# Minibinder substitutions against an archaeal peptidase domain protein

The target was a peptidase S24/S26A/S26B/S26C domain-containing protein from Archaea.

Target sequence: MRFFGNSMFPTLKSGKPVKIIPIRHCTYKDVKVGDIVSYWSSGFNRDGKPRFWHKANVVHRIIGKTPTCALIKGDNREYVEKVFYNKINGKILL

Starting binder: QNFDKPVHSKKDLRRFVRNIMKEELKALRKQGIPEESVFTKEAKRDFFIELSFMLRDVAPPEKLPEYKKELKEIIDGLSAENVQDFINEQ

Structure prediction before any mutation:
Amino acid sequence: MRFFGNSMFPTLKSGKPVKIIPIRHCTYKDVKVGDIVSYWSSGFNRDGKPRFWHKANVVHRIIGKTPTCALIKGDNREYVEKVFYNKINGKILL
Amino acid sequence: QNFDKPVHSKKDLRRFVRNIMKEELKALRKQGIPEESVFTKEAKRDFFIELSFMLRDVAPPEKLPEYKKELKEIIDGLSAENVQDFINEQ
């Protein structure tokens, strides 16, 4: 798989091949702060407001956790997204 | 850690939800995320799904249908207005 976009710059550069370990039934125990994960997101506008149309598969970093959600942010973004673990579908290997 | 305690009764189930909600709100406050974000219909549905998965680890399998039913009722009744009272229950 190739990563596209600048949301993880400089950690992931646009067009770089990335290795993904699939996660079928992600739970609290399967991920930790610092992990870069792929997940289904409704997305956000640049001002941090959620888009109310089409979800997308996104690759960003876990910066915090609740019992039910990862708190996720692109390395090159300011916005934090709350993402239930069941939306996470992969872990990125650097 | 508090999420690993066995659940053998509806009282235990309510404690399980209470402890999780307490930690959920604490983590959201630390990140500055509005607490009301967990009480939307969509958030409650996802919260129910997530807690149902967690419940498999701590409850007897034969009780899961009953406990999932009770779990949904508990979550459906939560709101920004009552969550602090719920957390403060014995």

All structures and effects on binding described here came from calculation rather than experiment.

## The target's Lys87 and Thr66–Thr68 loop

The first step, Asp46→Ile in binder helix 3, was predicted to destabilize the complex. The aspartate had rested against target Phe84 and formed a salt bridge with target Lys87. The variant could not be placed reliably on the target, but isoleucine has no charge to offer a lysine, which may explain the result. The starting design remained the parent.

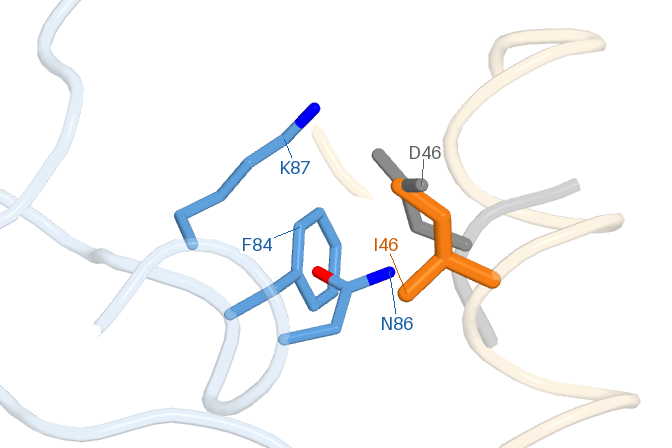
Asp46→Ile near target Phe84, Asn86 and Lys87, with the old side chain in gray, the new one in orange and target residues in blue. Only one of the repeated predictions is pictured each time, with dashes for its possible hydrogen bonds; the text goes by what most predictions agree on, which may be fewer bonds.

Glu23→Asp, in binder helix 1, left computed binding about the same and was not kept. Both acids lay against Pro67 in the target loop, so that contact did not seem to need glutamate's reach.

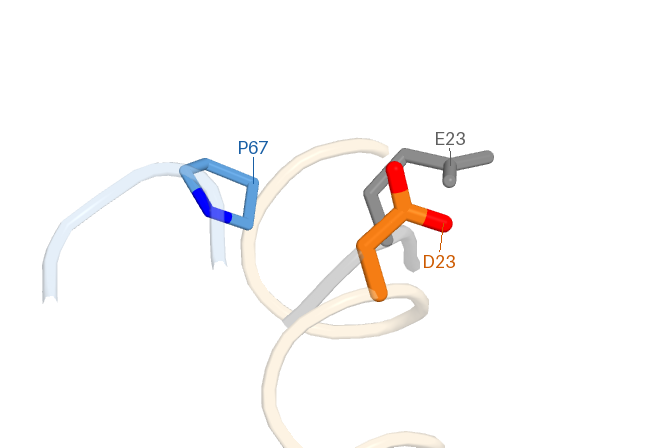
Glu23→Asp beside target Pro67.

At the next position, Glu24→Arg was strongly disfavored by the calculation. The glutamate had hydrogen-bonded to target Thr66 and Thr68, including the backbone of Thr68. No dependable binding geometry emerged for the arginine variant. A long, positive hydrogen-bond donor was probably a poor replacement for a carboxylate that could accept bonds from the loop.

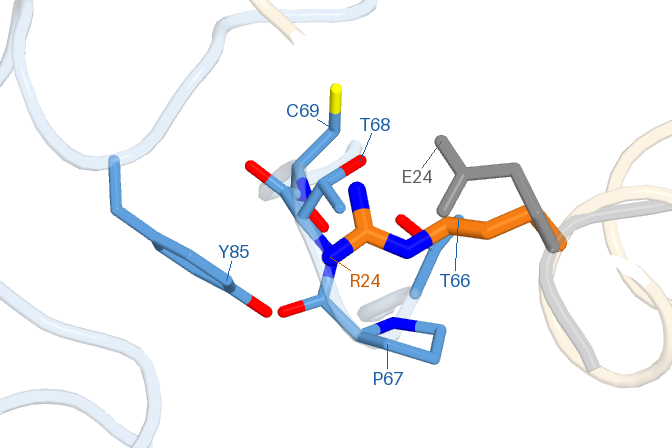
Glu24→Arg, overlaid on the parent's pose, with target Thr66, Pro67, Thr68, Cys69 and Tyr85.

## Around the target's Phe84

Computed binding went up with Phe47→Thr in binder helix 3. The phenylalanine had packed against target Thr68 and Phe84, which the threonine only grazed. Meanwhile, binder Ala43 settled against Phe84, and binder Glu50 gained a hydrogen bond to the backbone of target Tyr85. Removing the bulky ring may have let the helix seat better. This variant became the parent.

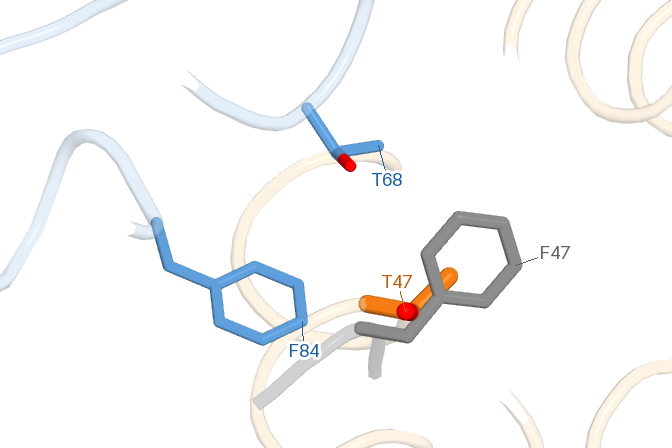
Phe47→Thr with target Thr68 and Phe84.

One helical turn away, Ala43→Tyr was expected to hurt binding. Tyrosine retained alanine's contact with target Phe84 and also reached target Lys82, as did binder Ile33 and Ser37. However, binder Glu50 lost its bond to the target's Tyr85 backbone, and target Lys29 traded its salt bridge with binder Asp57 for one with binder Asp4. The rigid ring may have shifted helix 3 at a cost the new contacts did not repay.

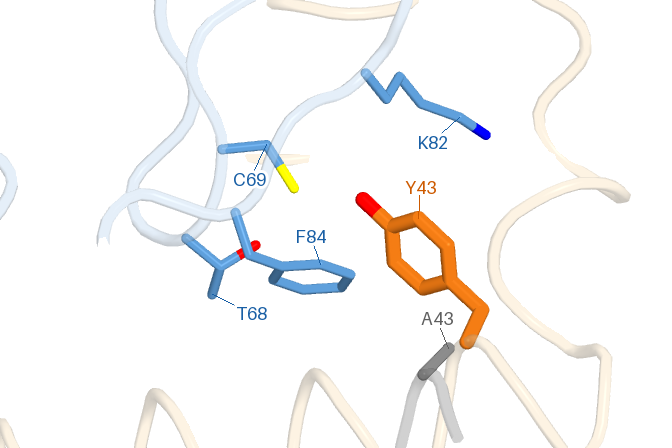
Ala43→Tyr among target Thr68, Cys69, Lys82 and Phe84.

The predicted effect of Ala43→Met was neutral. Methionine also lay on target Phe84, while target Lys82 gained a salt bridge with binder Glu24 and packing from binder Val38. These gains perhaps offset the loss of the links from binder Glu50 to the target's Tyr85 backbone and from binder Asp57 to target Lys29. Alanine stayed.

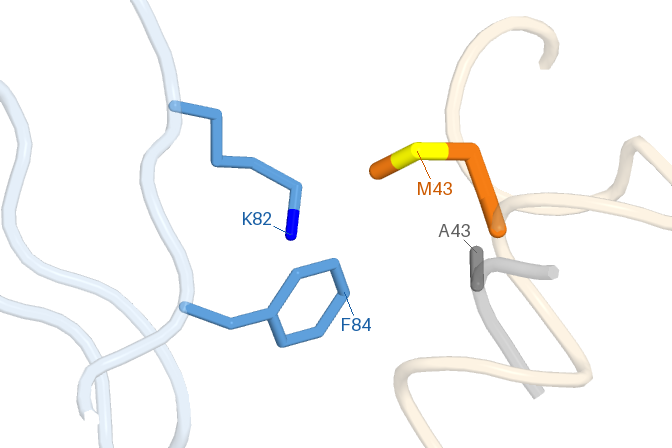
Ala43→Met with target Lys82 and Phe84.

Val38→Met, in binder helix 2, was predicted to stabilize the complex. Both side chains made only glancing contact with Lys82 on a target strand, so the contacts did not explain the gain. The substitution was carried forward alongside Thr47.

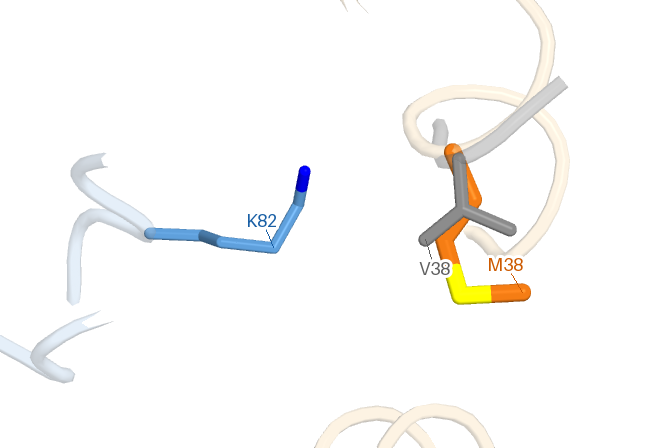
Val38→Met near target Lys82.

With Asp46→Tyr, back in helix 3, computed binding went down sharply. The ring spread over target Phe84, Asn86 and Lys87 but gave up aspartate's salt bridge. Binder Glu42 paired with Lys87 instead, and the positive charge of binder Arg45 was no longer near that lysine. Yet binder Glu50 lost its hydrogen bonds to the target backbone at Tyr85 and Asn86. Together with the isoleucine result, this suggested that a small acid at position 46 helped hold the helix in place.

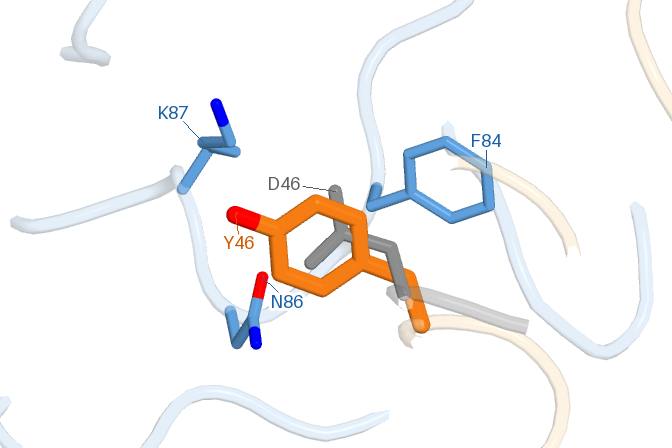
Asp46→Tyr with target Phe84, Asn86 and Lys87.

## Binder helix 1 and the target's Lys29

Glu24→Leu had a strongly negative predicted effect. Leucine's side chain could not supply glutamate's hydrogen bonds to target Thr66 and Thr68, and the variant's placement on the target was uncertain. Since a neutral residue fared as poorly as arginine had, the likely common cause was the missing carboxylate.

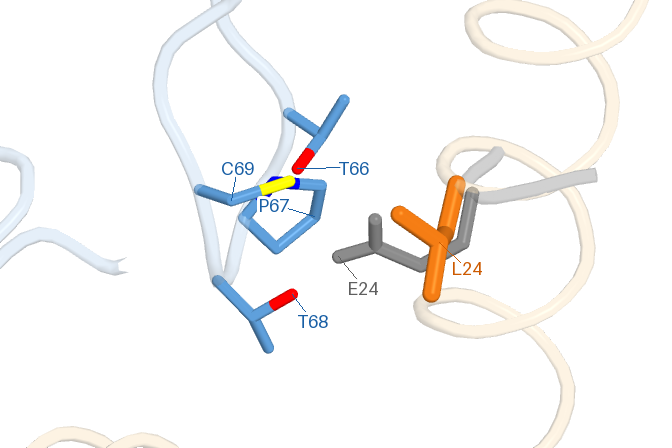
Glu24→Leu beside target Thr66, Pro67, Thr68 and Cys69.

The calculation was largely indifferent to Glu23→Phe. The ring kept glutamate's contact with target Pro67 and extended to Thr66, while binder Met38 met target Phe84. Covering more of the loop apparently added little, and the parent was unchanged.

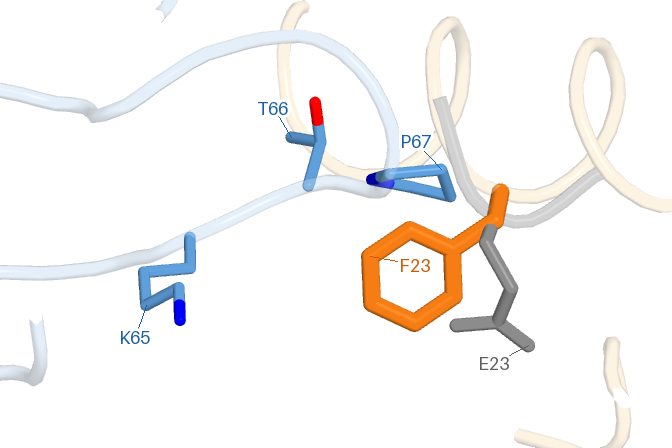
Glu23→Phe with target Lys65, Thr66 and Pro67.

Farther along helix 1, Gln31→Gly was expected neither to help nor to hurt, and was not adopted. Glutamine had leaned on target Val80, whereas glycine scarcely reached Val80 or Leu71. New packing of binder Ile33 on target Lys82 and binder Met38 on target Phe84 may have compensated, or the glutamine may simply have contributed little.

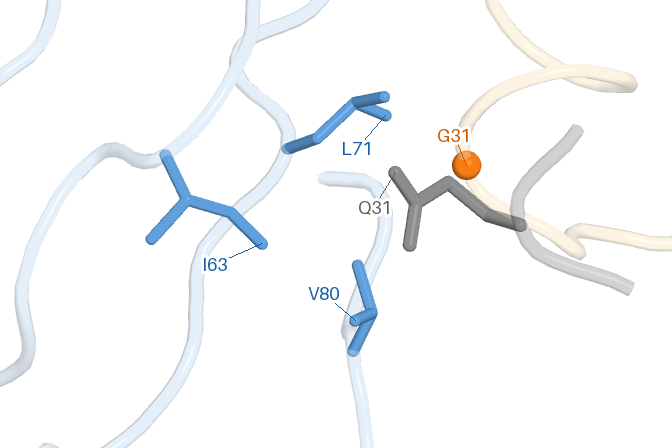
Gln31→Gly near target Ile63, Leu71 and Val80.

Computed binding held steady with Asp57→Glu in helix 3. Either acid formed a salt bridge with Lys29 on a target helix, whose flexible side chain could presumably accommodate the extra length. The parent kept its aspartate.

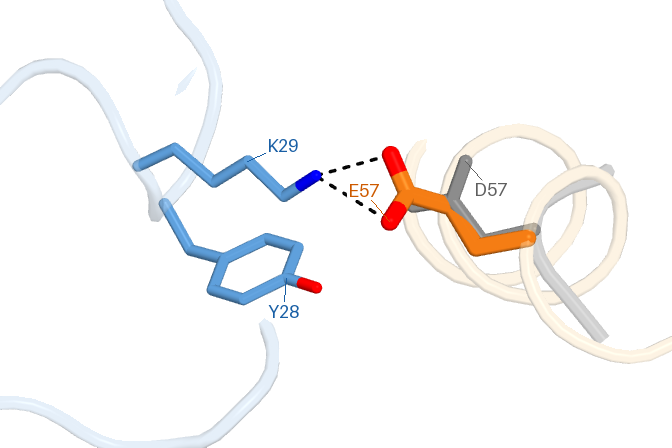
Asp57→Glu with target Tyr28 and Lys29.

## The target's strands and adjoining loop

Ala43→Val, in helix 3, was predicted to destabilize the complex greatly. Valine still touched target Phe84, but binder Glu50 lost its bond to the target's Tyr85 backbone, and binder Gln31 and Met54 came away from target Val80 and Tyr28, respectively. Size alone seemed an unlikely cause, since methionine had been tolerated in an earlier parent. Valine branches close to the backbone and suits helices less well, and like tyrosine it may have been harder to fit than a flexible chain.

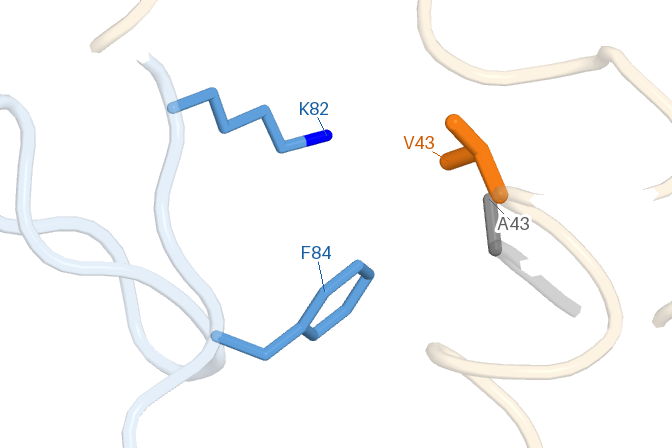
Ala43→Val beside target Lys82 and Phe84.

Glu23→Asn in helix 1 made no appreciable difference to computed binding and was set aside. The neutral amide sat on target Pro67 just as the acid had. With aspartate and phenylalanine also tolerated, this position appeared to need no particular charge or shape.

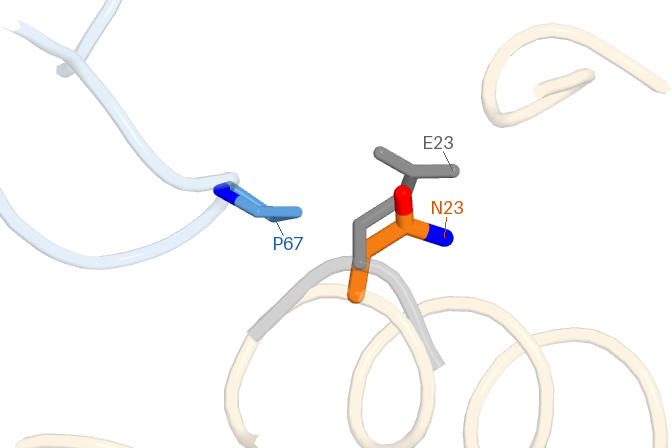
Glu23→Asn with target Pro67.

Gln31→Met was neither favored nor disfavored by the calculation. The side chain's contact moved from target Val80 to Leu71, a reasonable nonpolar partner for methionine, and binder Arg45 no longer sat near the like-charged target Lys87. As with glycine, the identity of residue 31 seemed to matter little, and glutamine stayed.

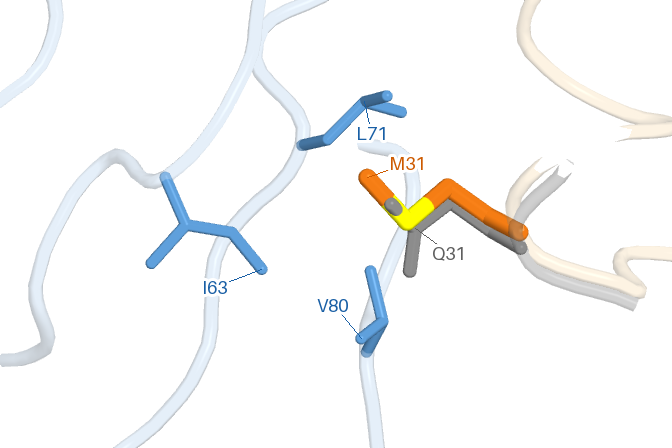
Gln31→Met among target Ile63, Leu71 and Val80.

Glu24→Asp in helix 1 was expected to help binding. Aspartate preserved the hydrogen bonds to target Thr66 and Thr68, including the Thr68 backbone, while giving up glutamate's packing on Pro67. Elsewhere, binder Met38 gained contact with target Phe84, and binder Ile49 with target Asn86. The shorter acid may have drawn the binder closer while keeping the acceptor chemistry that arginine and leucine lacked. The substitution was retained.

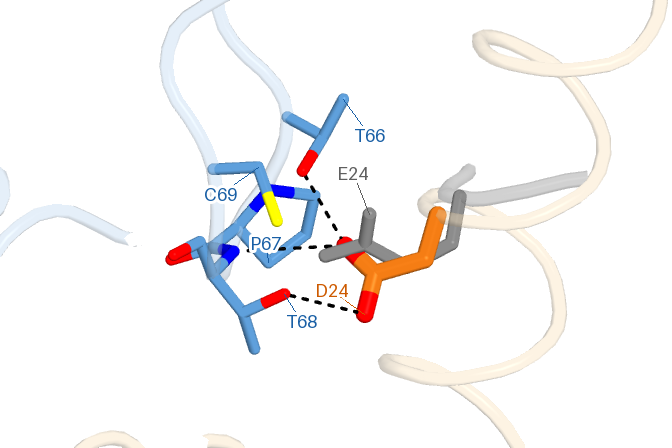
Glu24→Asp with target Thr66, Pro67, Thr68 and Cys69.

## The interface as a whole

The best design in the series carried Glu24→Asp + Val38→Met + Phe47→Thr. Its computed binding was far better than that of the starting design, and its interface was predicted with confidence.

Final binder: QNFDKPVHSKKDLRRFVRNIMKEDLKALRKQGIPEESMFTKEAKRDTFIELSFMLRDVAPPEKLPEYKKELKEIIDGLSAENVQDFINEQ

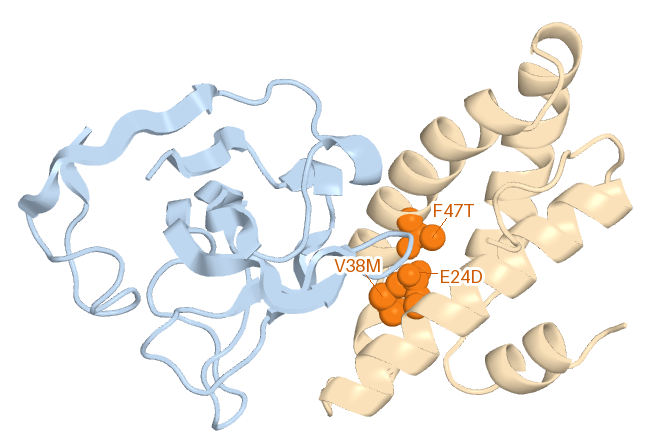
The whole final complex, with the target in pale blue, the binder in pale orange and the side chains that differ from the start as orange spheres.

The predictions favored a binder anchored by acids. Binder position 24 needed a carboxylate, preferably aspartate, facing target Thr66 and Thr68, and position 46 did best as aspartate beside target Phe84 and Lys87. Binder Glu50 was never varied, but its bonds to the target backbone at Tyr85 and Asn86 looked worth preserving: the Tyr85 bond was lost in several disfavored variants, though also in a neutral one.

Around target Lys82 and Phe84, the calculation preferred threonine to phenylalanine at binder position 47 and methionine to valine at 38, and it accepted alanine or methionine at 43. Either acid served at binder position 57, opposite target Lys29, while binder positions 23 and 31 tolerated every residue tried. The predictions argued against positive or nonpolar replacements at 24, nonpolar or aromatic ones at 46, and valine or tyrosine at 43, even where a larger side chain touched more of the target.